The target is a Cro/CI family transcriptional regulator from Clostridium.

Target sequence: MLKNKRLKLNLSIEELSIKLNIKEDYLRKLEDYPNTCDPDINLIIKLSKALKLNPVKVFLFFVEHIKKQDK

Starting binder sequence: NPEEAADAKDPELREALAEFRRKVRKMSISELETALRKASDFLAFLKRTGASRSSILTTRAAVKETRKVLKKKKAAGQNQ

Computed backbone of the complex, before any changes:
Amino acid sequence: MLKNKRLKLNLSIEELSIKLNIKEDYLRKLEDYPNTCDPDINLIIKLSKALKLNPVKVFLFFVEHIKKQDK
Amino acid sequence: NPEEAADAKDPELREALAEFRRKVRKMSISELETALRKASDFLAFLKRTGASRSSILTTRAAVKETRKVLKKKKAAGQNQ
């Protein structure tokens, strides 16, 4: 979800990580392993603004993946 | 009509809510309690900051669904 939208907007990992003020490795984790991440509300809002997504869609995506961590 | 009333004007939110509903049915009681707290906090944030009506309604529907599933699982005594 997040990766496809970032690519459609022609944003590199570096550019988006700077916009979000997070490390590139953490951004890769958010995109590739969302069920291992628990972003707070501020990060969810920043992600939604940077990627032009509805913040509720982004929020629900992360909450629904809590179970898939297995550990 | 909760199936259509939550986000009738926004198909992306409707689809996101439907997927969320499918996933919460598979959550444990502990996971559901965590999801309920997070969704309730997010709803309060949206109300405080004047978010769109569709955002508030969709998030409220997610809170209601999570609470309903949690109540059913506690009553059934499954997944402690």

All structures and outcomes described here are computed predictions, not measurements.

The first trial makes E12D/L17F in the binder's second helix, where E12 grazes target K57 and L17 grazes target L60. Predicted affinity is essentially unchanged, and the starting design is retained. D12 forms a salt bridge with target K57, without evident benefit, while the larger F17 still hardly reaches L60.

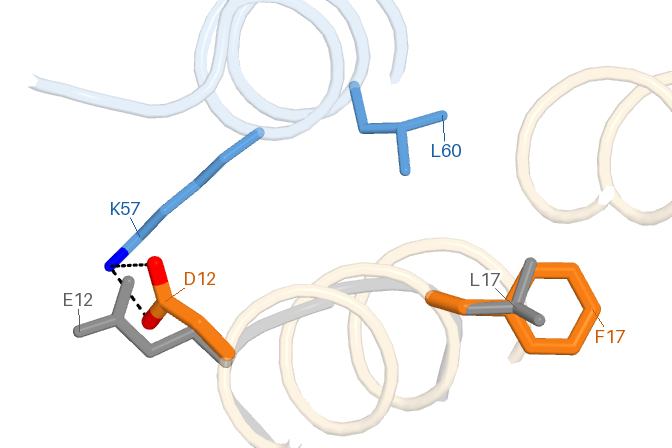
E12D/L17F beside target K57 and L60, with old side chains in gray, new ones in orange and target residues in blue. The close-ups each come from a single predicted structure, whose polar contacts are dashed; only those that persist from model to model count as bonds in the text.

Trial 2 tests F20Y/A35L. Binder F20 lies against target L60, V63 and E64, with a backbone hydrogen bond to E64, and A35 in the third helix just reaches V63. Predicted binding is weaker, and the pair is dropped. L35 now rests on target V63, but Y20 loses V63 and the hydrogen bond, and binder K38 leaves target F59. The added hydroxyl may suit this nonpolar patch poorly, or the leucine may crowd it.

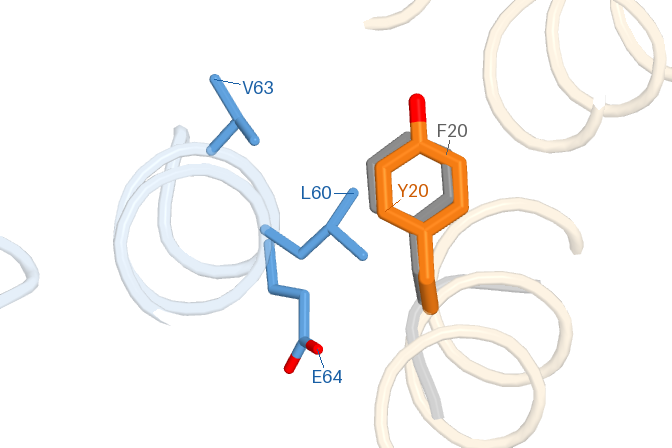
F20Y with target L60, V63 and E64.

In trial 3, K26Q/F42M changes a lysine with no steady target contact and a phenylalanine seated among target I41, P55, V56 and F59. The pair is predicted to be tolerated but is not kept. Q26 stays off the interface, and M42 holds all those contacts except V56, suggesting that a flexible hydrophobic chain can largely replace the ring.

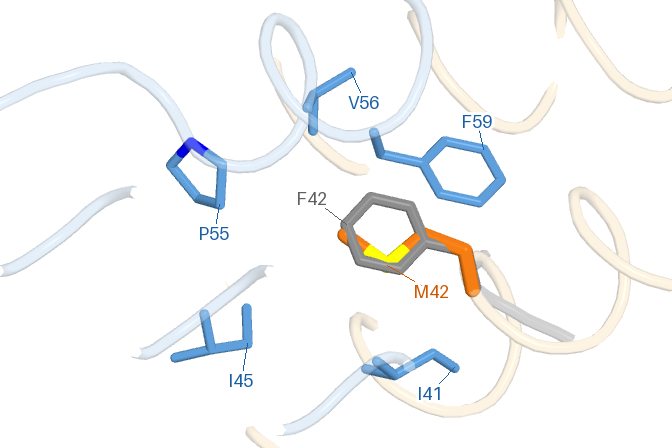
F42M with target I41, I45, P55, V56 and F59.

Trial 4 introduces M27Y/K38Y. Binder M27, in a loop, touches target E64, while K38 forms a salt bridge with target D38 and lies along F59, V63 and I66. Predicted affinity falls, so the starting design stands. Y27 hydrogen-bonds to the backbone of target V63 and E64, but Y38 gives up the salt bridge and I66. Losing the charge pair may outweigh the new bonds.

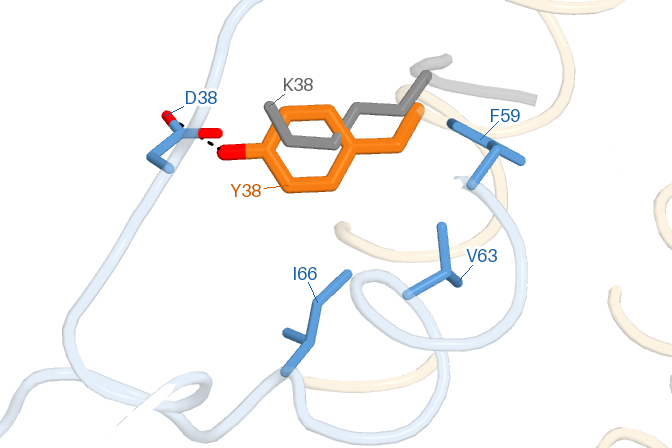
K38Y with target D38, F59, V63 and I66.

Trial 5, A16S/K23H, alters second-helix residues that touch target K57 and E64, respectively. Predicted binding is about the same, and neither mutation is kept. The binder is modelled in a different pose, with S16 against target I41, N42 and I45, hydrogen-bonded to N42, and H23 against P55. The result therefore says little about either side chain in the original arrangement.

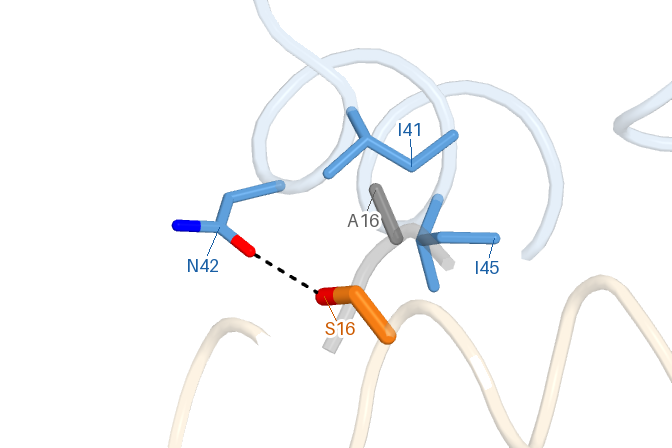
A16S with target I41, N42 and I45, the old binder overlaid on the new pose.

Trial 6 shortens two binder glutamates with E12D/E19D. E12 lightly touches target K57, and E19 sits near the like charge of target E64. Predicted affinity holds level, and the pair is set aside. D12 again pairs with K57, while D19 remains close to E64, so any repulsion probably persists.

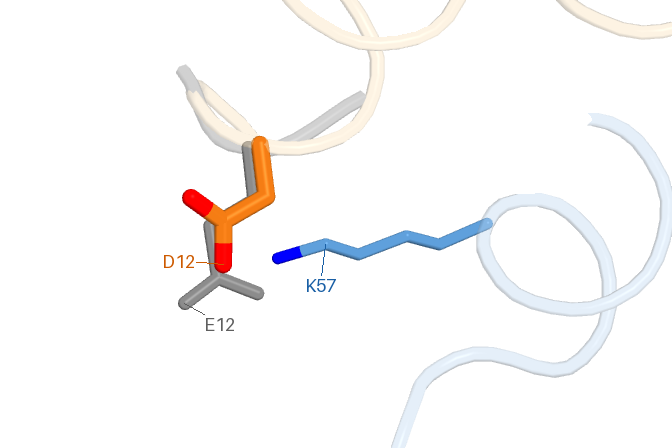
E12D with target K57.

Trial 7 makes E19R/S55E, changing the acid near target E64 and a fourth-helix serine that skims target N54 and V56. Predicted affinity rises, making this the best design so far. R19 lies against E64, and E55 contacts both N54 and V56, hydrogen-bonding to N54. Binder E31 also gains a hydrogen bond to the backbone of target K68. Relief of charge repulsion and the longer reach at position 55 are both plausible causes.

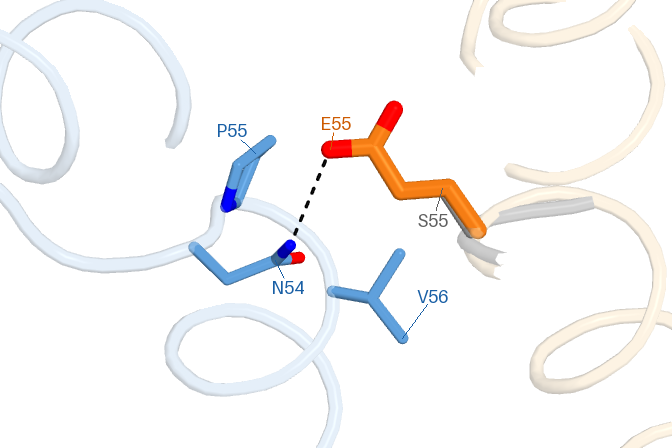
S55E with target N54, P55 and V56.

In trial 8, F20L/T34I replaces the ring touching target L60, V63 and E64 and a threonine touching target I66. The pair is predicted to be advantageous and is carried forward. L20 keeps L60 and V63, and I34 reaches K68 as well as I66. Binder L13 gains target K57, A16 shifts from target K57 to L60, and K38 loses target V63. Aliphatic chains may fit these largely nonpolar surfaces better, though neither mutation is tested alone.

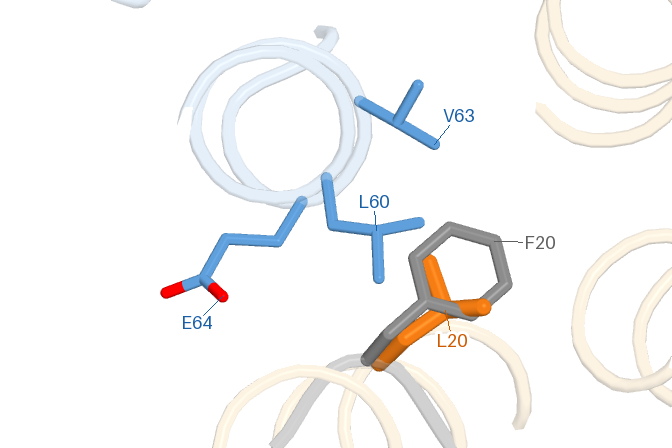
F20L with target L60, V63 and E64.

Trial 9 tests L13M/D41Y. Binder L13 rests against target N54, V56 and K57, and D41 only brushes target I41. Predicted binding is weaker than for the best design so far, and both mutations are discarded. Y41 settles against target I41, but M13 loses K57 and binder A16 loses target L60. Looser seating of the second helix may cost more than the tyrosine adds.

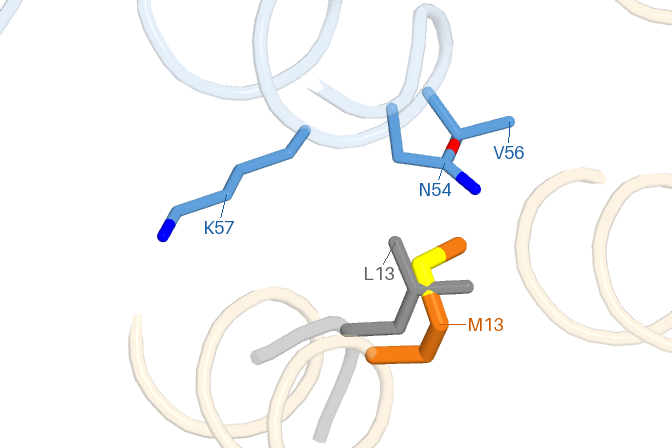
L13M with target N54, V56 and K57.

Trial 10, D41E/F42Y, changes the same aspartate and its neighbour, which now contacts target I41, I44, P55, V56 and F59. The pair is predicted to be damaging and is dropped. E41 remains marginal. Y42 hydrogen-bonds to the backbone of target P55 but loses its packing with I44 and P55, and binder L20 leaves target L60. Accommodating a hydroxyl may displace the ring from its hydrophobic seat.

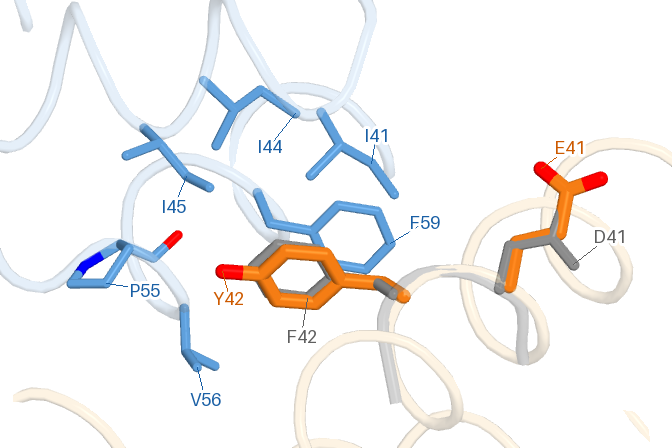
D41E/F42Y with target I41, I44, I45, P55, V56 and F59.

Trial 11 introduces K23N/A62M, where binder K23 lies against target E64 and A62, in the fourth helix, grazes target L60. Predicted affinity falls sharply, and neither is kept. N23 scarcely reaches E64. M62 contacts target F59, L60 and V63, but binder L13, A16 and L20 lose target K57, L60 and V63, respectively. The methionine may wedge the second helix away, and the lost positive charge could also matter.

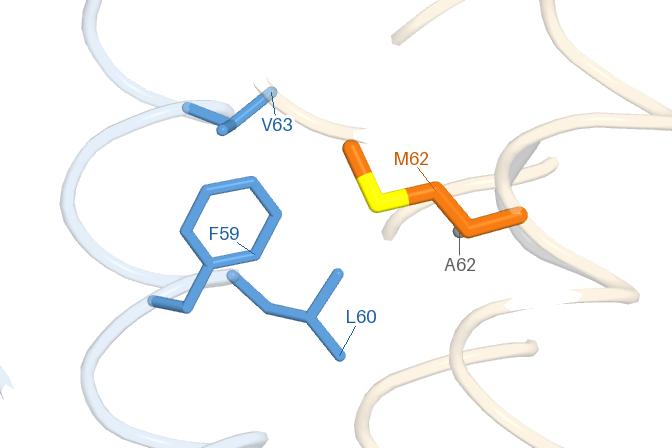
A62M with target F59, L60 and V63.

In trial 12, R19E/E55S restores two starting residues. Binder R19 currently forms a salt bridge with target E64, and E55 touches target V56 and hydrogen-bonds to N54. Predicted binding is much weaker, so R19 and E55 stay. E19 again faces a like charge, and S55 makes only glancing contact. This agrees with trial 7, still without separating the two positions.

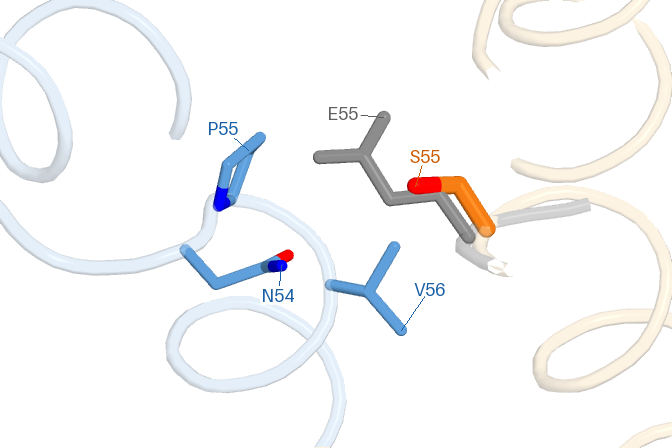
E55S with target N54, P55 and V56.

Trial 13 makes K38E/A62F, replacing the lysine that engages target D38 and F59 and the alanine near target L60. The pair is predicted to be severely damaging and is rejected. The binder adopts another pose, in which E38 touches target I45 and pairs with K49, while F62 meets target V56 and F59. Repulsion from target D38, bulk at binder position 62, or both may disfavor the earlier arrangement.

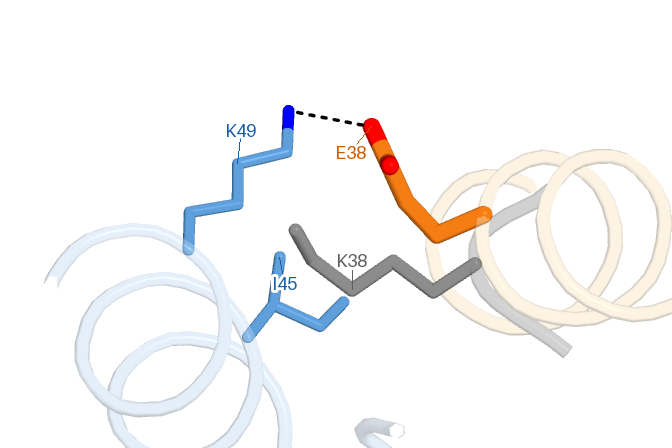
K38E with target I45 and K49, the old binder overlaid on the new pose.

Trial 14, K23H/E55T, changes the lysine beside target E64 and the glutamate on target N54 and V56. Predicted affinity falls, leaving the best design so far in place. H23 hydrogen-bonds to the E64 backbone, and T55 keeps V56 and the hydrogen bond to N54, though not the close packing with N54. Binder L13, A16 and L20 lose the same contacts as in trial 11, which may explain the decline.

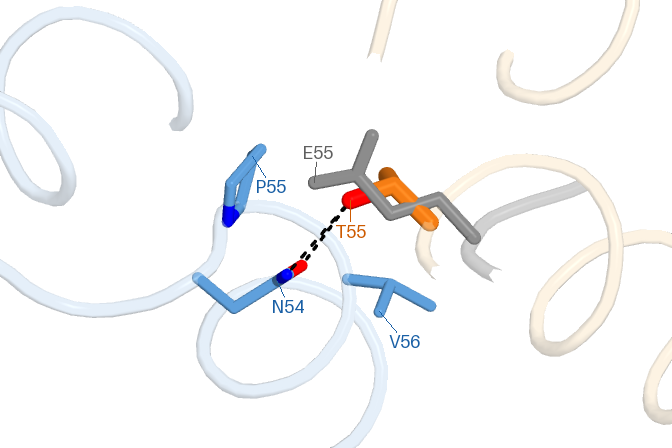
E55T with target N54, P55 and V56.

Trial 15 tests N1S/S40K, at the binder's N terminus and in its third helix, where neither residue has a lasting target contact. Predicted binding is stronger, and both mutations are kept. The new residues also stay clear of the target, so the contacts do not explain the gain.

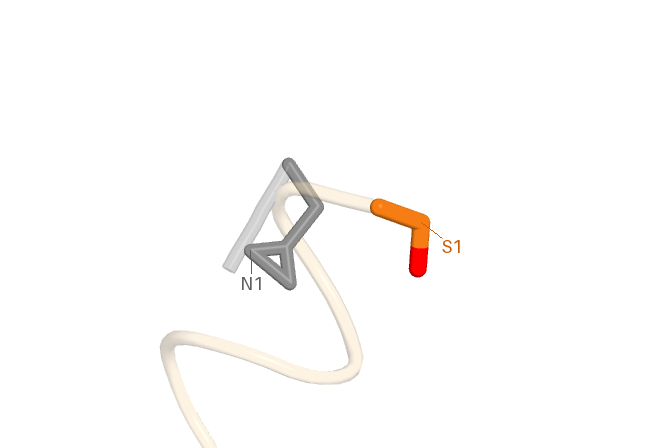
N1S, with no target residue close enough to draw.

In trial 16, A35V/F45M replaces an alanine that skims target V63 and I66 and a ring lying on target I41 and I45. The pair is predicted to be damaging and is not adopted. V35 contacts I66, and M45 keeps both isoleucines. Binder M27 and K38 gain target E64 and V63, respectively, but L20 trades target L60 and V63 for E64. As in trial 2, a larger residue at position 35 may disturb position 20, although losing the aromatic ring could also contribute.

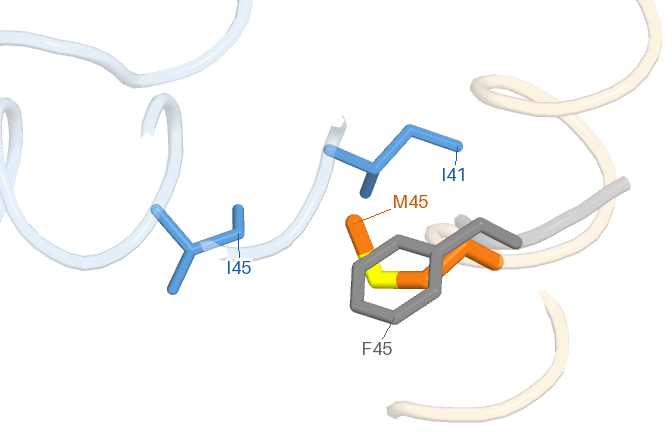
F45M with target I41 and I45.

The best design overall comes from trial 15 and carries N1S/E19R/F20L/T34I/S40K/S55E. Its predicted binding is far stronger than that of the starting design, and its interface is modelled with confidence.

Final binder sequence: SPEEAADAKDPELREALARLRRKVRKMSISELEIALRKAKDFLAFLKRTGASRSEILTTRAAVKETRKVLKKKKAAGQNQ

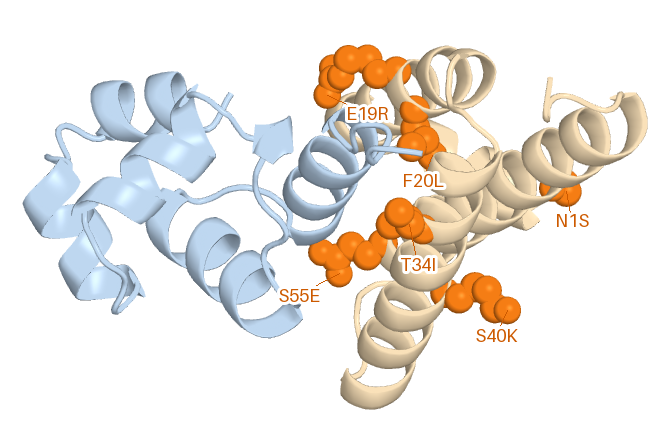
The final complex, with the target in pale blue, the binder in pale orange and side chains that differ from the start as orange spheres.

The predictions favor a binder that covers the target's hydrophobic surface with nonpolar side chains. Binder F42 sits among target I41, I44, P55, V56 and F59, with methionine tolerated in its place, and F45 covers target I41 and I45. Binder L13 lies on target N54, V56 and K57, A16 and L20 share target L60, L20 also meets V63, and I34 rests on target I66. Around this core, the predictions favor complementary polar groups: positive residues at binder positions 19 and 23 beside target E64, lysine at 38 for target D38, and glutamates at 55 and 31 to hydrogen-bond with target N54 and the K68 backbone.

They disfavor an acid at binder position 19, loss of the lysine at 38, tyrosine at 20 or 42, a short side chain at 55, and anything bulky replacing alanine at 35 or 62, though each of these is inferred from paired mutations. A new contact tends not to raise predicted affinity when it comes at the expense of the second helix's hold on target L60 and V63.